Pairing a minibinder with the sheet edge of a DUF3013 protein

The edge of a beta sheet poses a chemical problem: its backbone offers hydrogen bonds, but a partner strand must also accommodate the side chains around it. On this target, a DUF3013 family protein from Aerococcaceae, those included aromatic rings, several glutamates and the face of a neighboring helix. All structures and binding effects described here were computational estimates, which only experiments could confirm.

Target sequence: MISKEGDEMKRQELLVHLKRMLETTYFHYEWQLYWEEAWPYIELKFQLVLLNQQIKPITVLFYDVERVKIVEGDYLYAAAVDYNKGIEIGEVNAIIHYLRQLLAGARVQFLESSSTDFSLSWNEQTFQQIRQGMKSSHRYNEQRLLFPKVE

Starting binder, 73 residues: SERYVWIRVTLRAEDGRSRRIHYFSRRPDPDEDEDEAVRRAARPAIARLLERLERADDGAFPPPTSWTVEVLQ

The binder's second strand paired with the target's edge, with binder Arg20, His22 and Phe24 making backbone hydrogen bonds to target Glu37, Trp35 and Leu33, respectively. Its first strand supplied aromatic contacts, and its helix presented arginines to acidic target residues. Each mutant was compared with the template, the best design up to that point.

F24D was expected to reduce affinity. On the binder's second strand, Phe24 had rested against target Lys19, Glu23 and Trp31, whereas the aspartate mutant could not be placed reliably on the target. Trading a large nonpolar surface for a negative charge near Glu23 was a plausible cause.

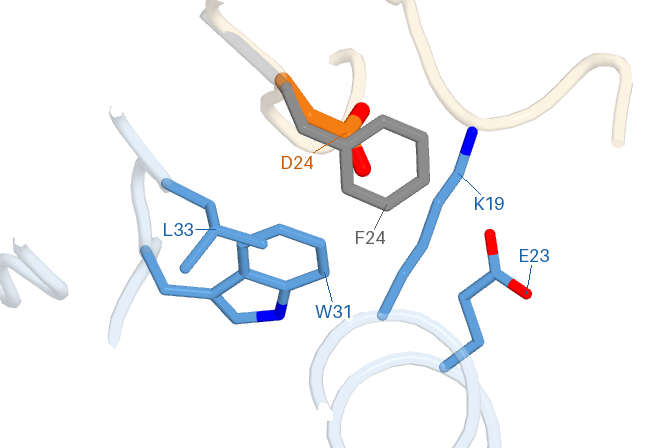
F24D is shown with target Lys19, Glu23, Trp31 and Leu33, with the old side chain in gray, the new one in orange and target residues in blue. Dashes in these pictures mark polar contacts in a single prediction; the description keeps to bonds found in a majority of the models.

R52M, in the binder's helix, was also expected to reduce affinity. Arginine had touched target Trp39 and formed a salt bridge with Glu36. Methionine reached Trp39 and Tyr41 but could not pair with the acid. Although binder Arg19 took up a bridge to Glu36, binder Arg20 lost its backbone hydrogen bond.

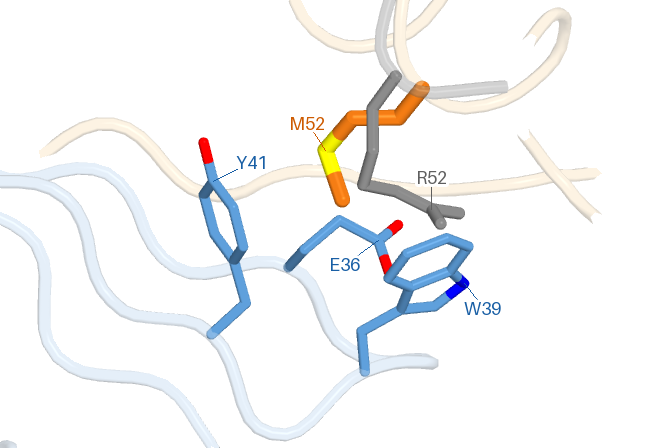
R52M is shown with target Glu36, Trp39 and Tyr41.

For F24Y+R48M+R55N, the expectation was reduced affinity. Binder Tyr24 kept the phenylalanine's contacts and added a hydrogen bond to target Glu23. In the binder's helix, however, Met48 gave up a salt bridge to target Glu43, and Asn55 gave up one to Asp74. Those losses may have outweighed the gains, but no replacement was tested alone.

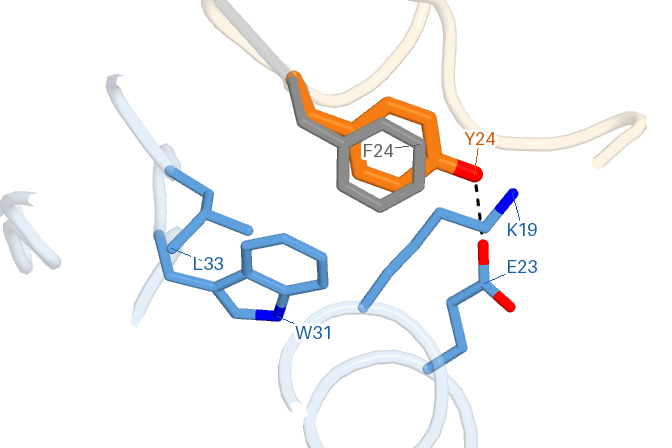
F24Y is shown with target Lys19, Glu23, Trp31 and Leu33.

R52V was expected to reduce affinity. The short valine touched only target Tyr41, leaving both Glu36 and Trp39. As with methionine, the result suggested that nonpolar contact was a poor substitute for arginine's charge here.

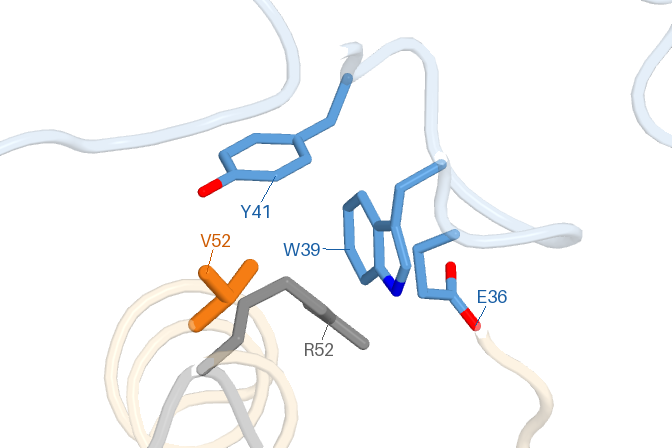
R52V is shown with target Glu36, Trp39 and Tyr41.

Y23I+R48H was expected to enhance affinity and became the template. On the binder's pairing strand, Ile23 kept contact with target Gln32 but not with Tyr34. In the helix, His48 exchanged arginine's salt bridge for hydrogen bonds to target Tyr41 and Glu43. Binder His22 and Ser25 also gained hydrogen bonds, to target Glu37 and Gln32. Isoleucine's preference for strands and histidine's compact polar ring could each have helped.

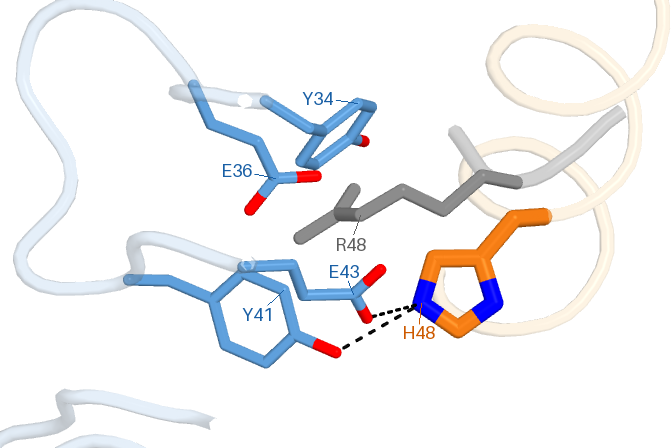
R48H is shown with target Tyr34, Glu36, Tyr41 and Glu43.

Reduced affinity was expected from R20D. Binder Arg20 had held target Glu37 through both a backbone hydrogen bond and a salt bridge. Aspartate kept neither and put its own negative charge beside the glutamate, probably repelling it.

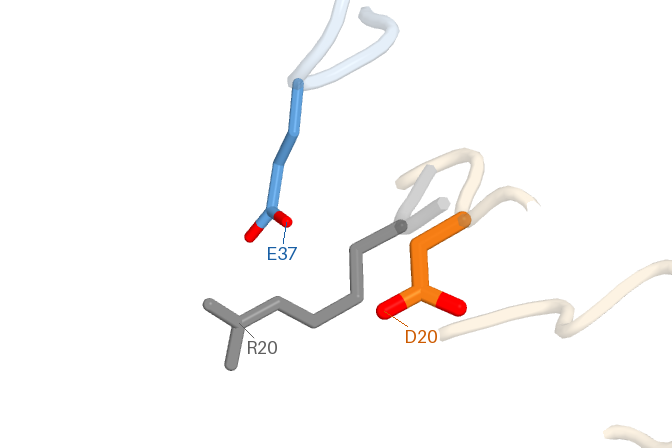
R20D is shown with target Glu37.

F24I was expected to enhance affinity and was carried forward. Isoleucine retained the backbone bond to target Leu33 and the contacts with Lys19 and Trp31. It left Glu23 and settled against Leu33 and Trp35, while binder Tyr4 picked up Glu23. A compact, branched side chain apparently fitted this hydrophobic patch better than a flat ring.

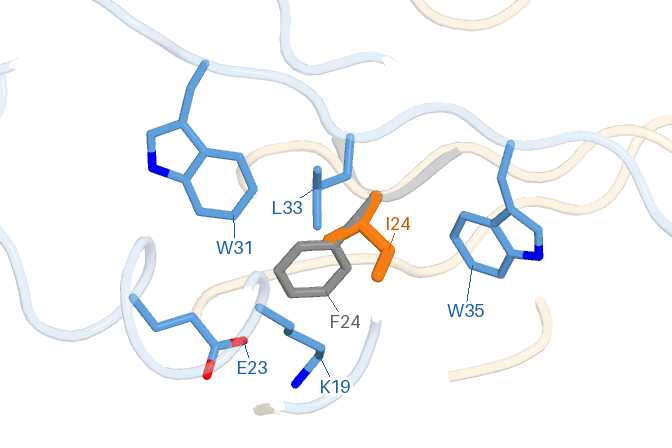
F24I is shown with target Lys19, Glu23, Trp31, Leu33 and Trp35.

R3E was expected to leave affinity about the same, and the template was retained. Neither side chain at this binder loop position made a lasting target contact, which probably explained why a charge reversal mattered so little.

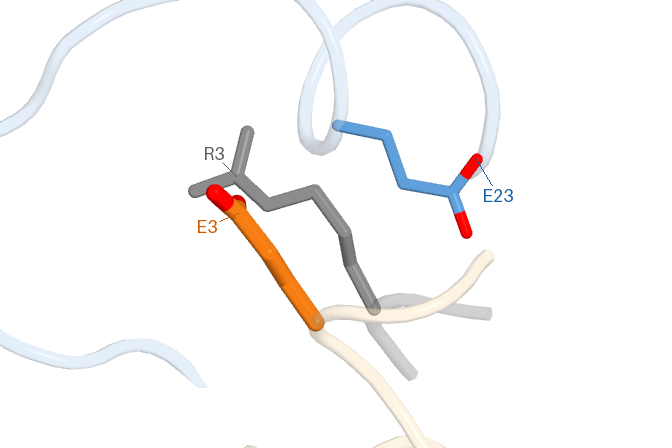
R3E is shown with target Glu23.

The combination R19E+I21W+I24L was expected to reduce affinity. Binder Glu19 lost arginine's salt bridge to target Glu36, and binder Arg52 lost its bridge as well. Trp21 extended the binder's contacts to target Trp35 and Tyr41, but Leu24 lacked isoleucine's side-chain contacts with target Leu33 and Trp35. Poorer charge pairing and a looser fit were both possible causes.

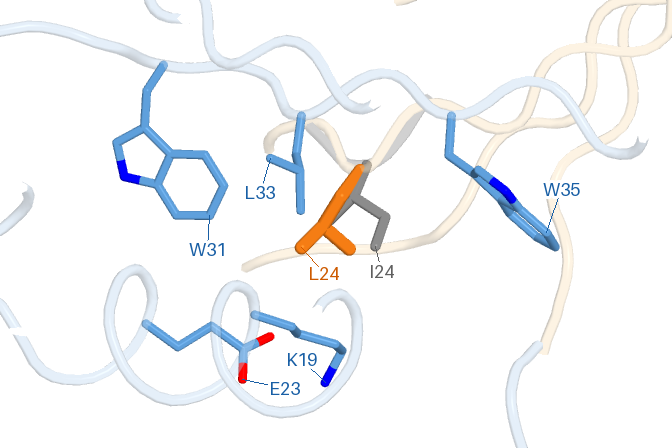
I24L is shown with target Lys19, Glu23, Trp31, Leu33 and Trp35.

S1Y+R8F+I24D was expected to reduce affinity greatly, and its model gave no dependable binding arrangement. Binder Ser1 had made no steady contact, and Arg8 had only grazed target Glu37. Given the earlier aspartate result, the charge at binder position 24 was the likeliest cause, though it was not isolated here.

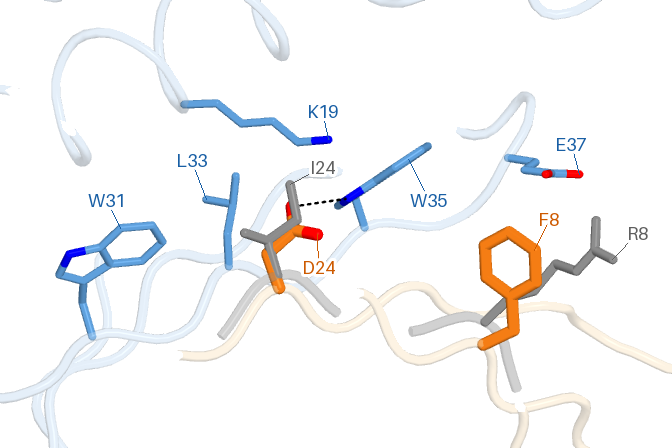
I24D and R8F are shown with target Lys19, Trp31, Leu33, Trp35 and Glu37.

R17S was expected to enhance affinity, so it joined the template. This position on the binder's second strand made no steady target contact before or after, and the contacts did not explain the gain.

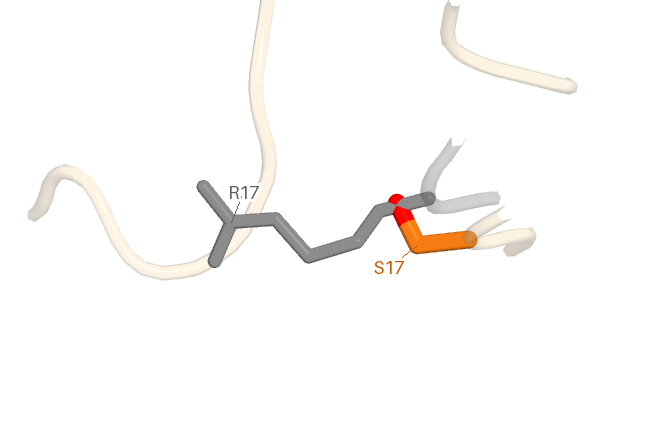
R17S is shown with no target residue near enough to be drawn.

I21Y+I24Q+L49K was expected to reduce affinity by a large margin. Binder Tyr21 lost isoleucine's contact with target Tyr34. Gln24 preserved the backbone bond but no longer nestled against target Leu33 and Trp35. In the binder's helix, Lys49 turned leucine's contact with target Glu36 into a salt bridge, which apparently could not offset the lost nonpolar contacts.

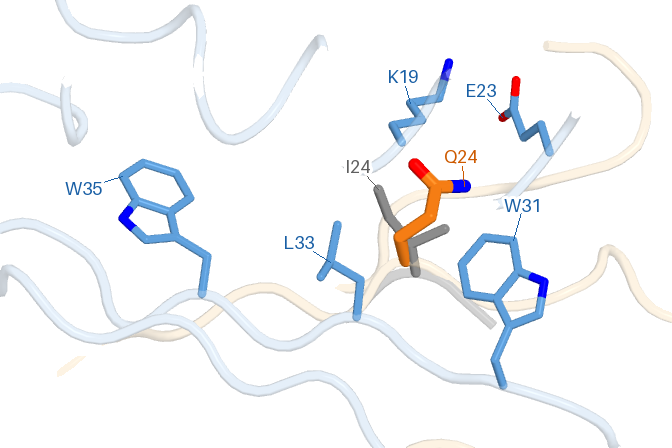
I24Q is shown with target Lys19, Glu23, Trp31, Leu33 and Trp35.

With I21P+I23V+R26Y, a large reduction in affinity was expected, and the binder's placement became uncertain. Binder Ile21, Ile23 and Arg26 had lain against target Tyr34 and Glu36, Gln32, and Glu30, respectively. Proline lacks a backbone NH and distorts strands, making it the chief suspect, although the other replacements may have contributed.

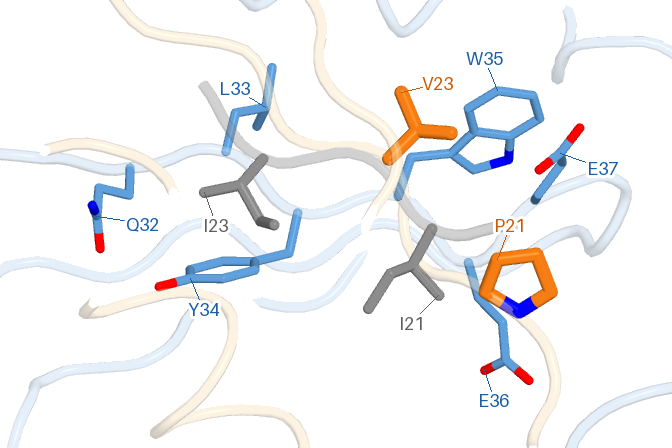
I21P and I23V are shown with the target segment from Gln32 to Glu37.

H22T, in the middle of the binder's pairing strand, was expected to reduce affinity. Threonine kept the backbone bond and side-chain contact with target Trp35, and even a hydrogen bond to Glu37. It did not lie against Glu37 as the ring had, and binder Ile21 lost contact with target Glu36, suggesting that histidine's broader surface mattered.

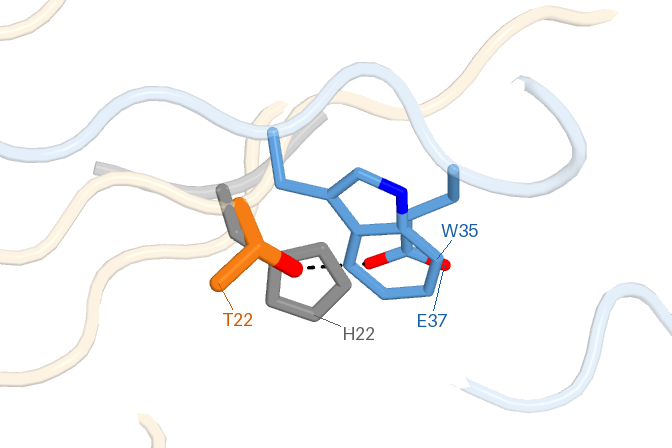
H22T is shown with target Trp35 and Glu37.

Affinity was expected to stay essentially unchanged with S25T, which was not adopted. Binder Ser25 had rested against target Gln32, while threonine merely brushed Gln32 and Trp31. Elsewhere, binder Trp6 gained contact with target Val16, and binder His48 lost its hydrogen bond to target Tyr41.

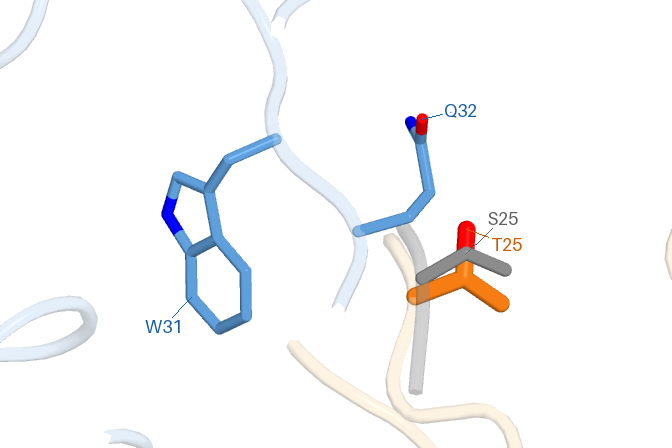
S25T is shown with target Trp31 and Gln32.

Y4F+R20S+S25T was expected to enhance affinity and became the template. On the binder's first strand, Phe4 lost tyrosine's contact and hydrogen bond with target Trp31, lying against Lys19 and Glu23. Binder Ser20 kept the backbone bond to target Glu37, while the salt bridge passed to binder Arg8. Position 20 therefore seemed able to do without a positive charge, despite the aspartate result. Binder Thr25 now hydrogen-bonded to the backbone of target Trp31. S25T alone had been neutral, so the gain probably involved one or both of the other replacements.

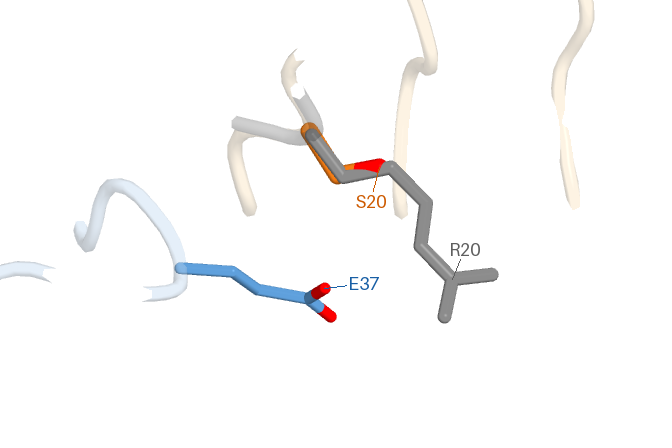
R20S is shown with target Glu37.

H22T+P28K was expected to have little effect on affinity and was not kept. Binder Thr22 held target Trp35 but lost histidine's contacts with Glu37, and binder Arg8 and Ser20 also released that glutamate. Loop position 28 of the binder made no steady contact as proline or lysine. Binder His48 regained its bond to target Tyr41 and binder Arg52 touched target Trp39, perhaps compensating.

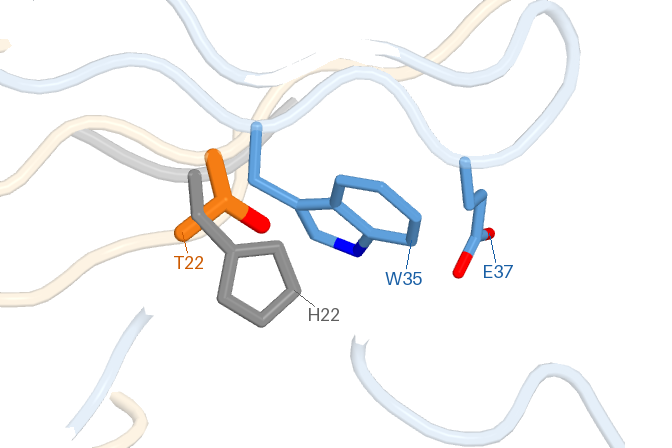
H22T is shown with target Trp35 and Glu37.

H22T alone, on this same template, was expected to reduce affinity greatly. Threonine again held only target Trp35, binder Ser20 lost its backbone bond to target Glu37, and binder Ile24 lost contact with target Leu15. Histidine thus appeared to support the neighboring strand pairing. The contacts did not clearly explain why the mutant that also carried P28K had fared so much better.

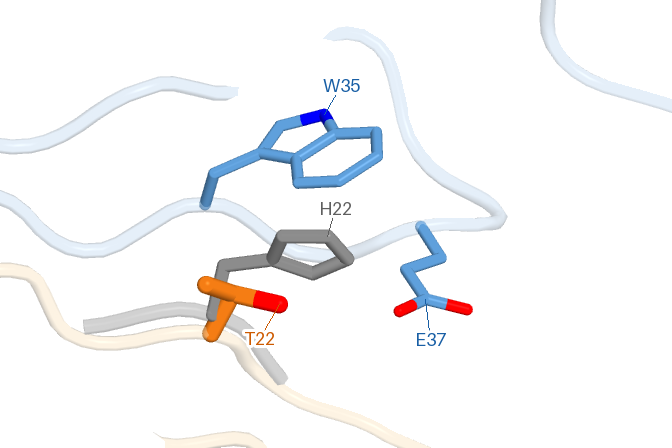
H22T is shown beside target Trp35 and Glu37.

The best design overall carried Y4F+R17S+R20S+Y23I+F24I+S25T+R48H. Its interface was modelled with confidence, and its expected affinity was far greater than that of the starting binder.

Best design: SERFVWIRVTLRAEDGSSRSIHIITRRPDPDEDEDEAVRRAARPAIAHLLERLERADDGAFPPPTSWTVEVLQ

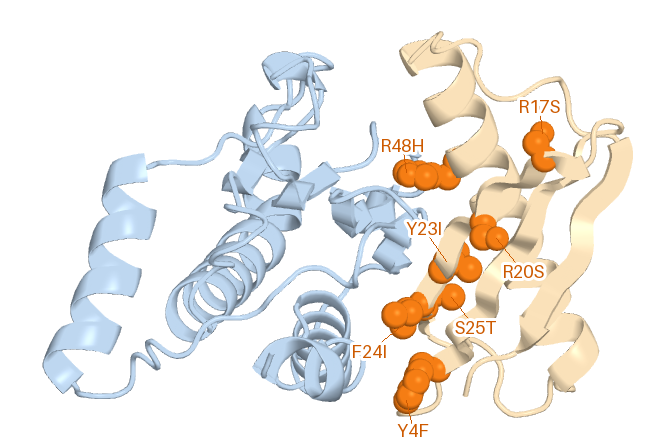
The whole final complex is shown with the target in pale blue, the binder in pale orange and the side chains that differ from the start as orange spheres.

The predictions favored a binder strand paired through positions 20, 22 and 24 with target Glu37, Trp35 and Leu33. Position 24 did best as isoleucine, filling the patch formed by target Leu15, Lys19, Trp31 and Leu33, with binder Phe4 and Trp6 covering the adjacent target helix. Position 22 favored histidine, whose ring spanned target Trp35 and Glu37. Binder Ile21 and Ile23 covered the target's Gln32, Tyr34 and Glu36, and Thr25 added a hydrogen bond to its backbone. Around the target's acids, the models favored binder Arg52 at Glu36 and accommodated His48 at Glu43, as well as Ser20 at Glu37 with Arg8 supplying the charge.

The predictions argued against aspartate at binder positions 20 and 24, nonpolar replacements at 52, and threonine alone at 22. With less certainty, because these came only in combinations, they also disfavored glutamine at 24, glutamate at 19 and proline within the pairing strand.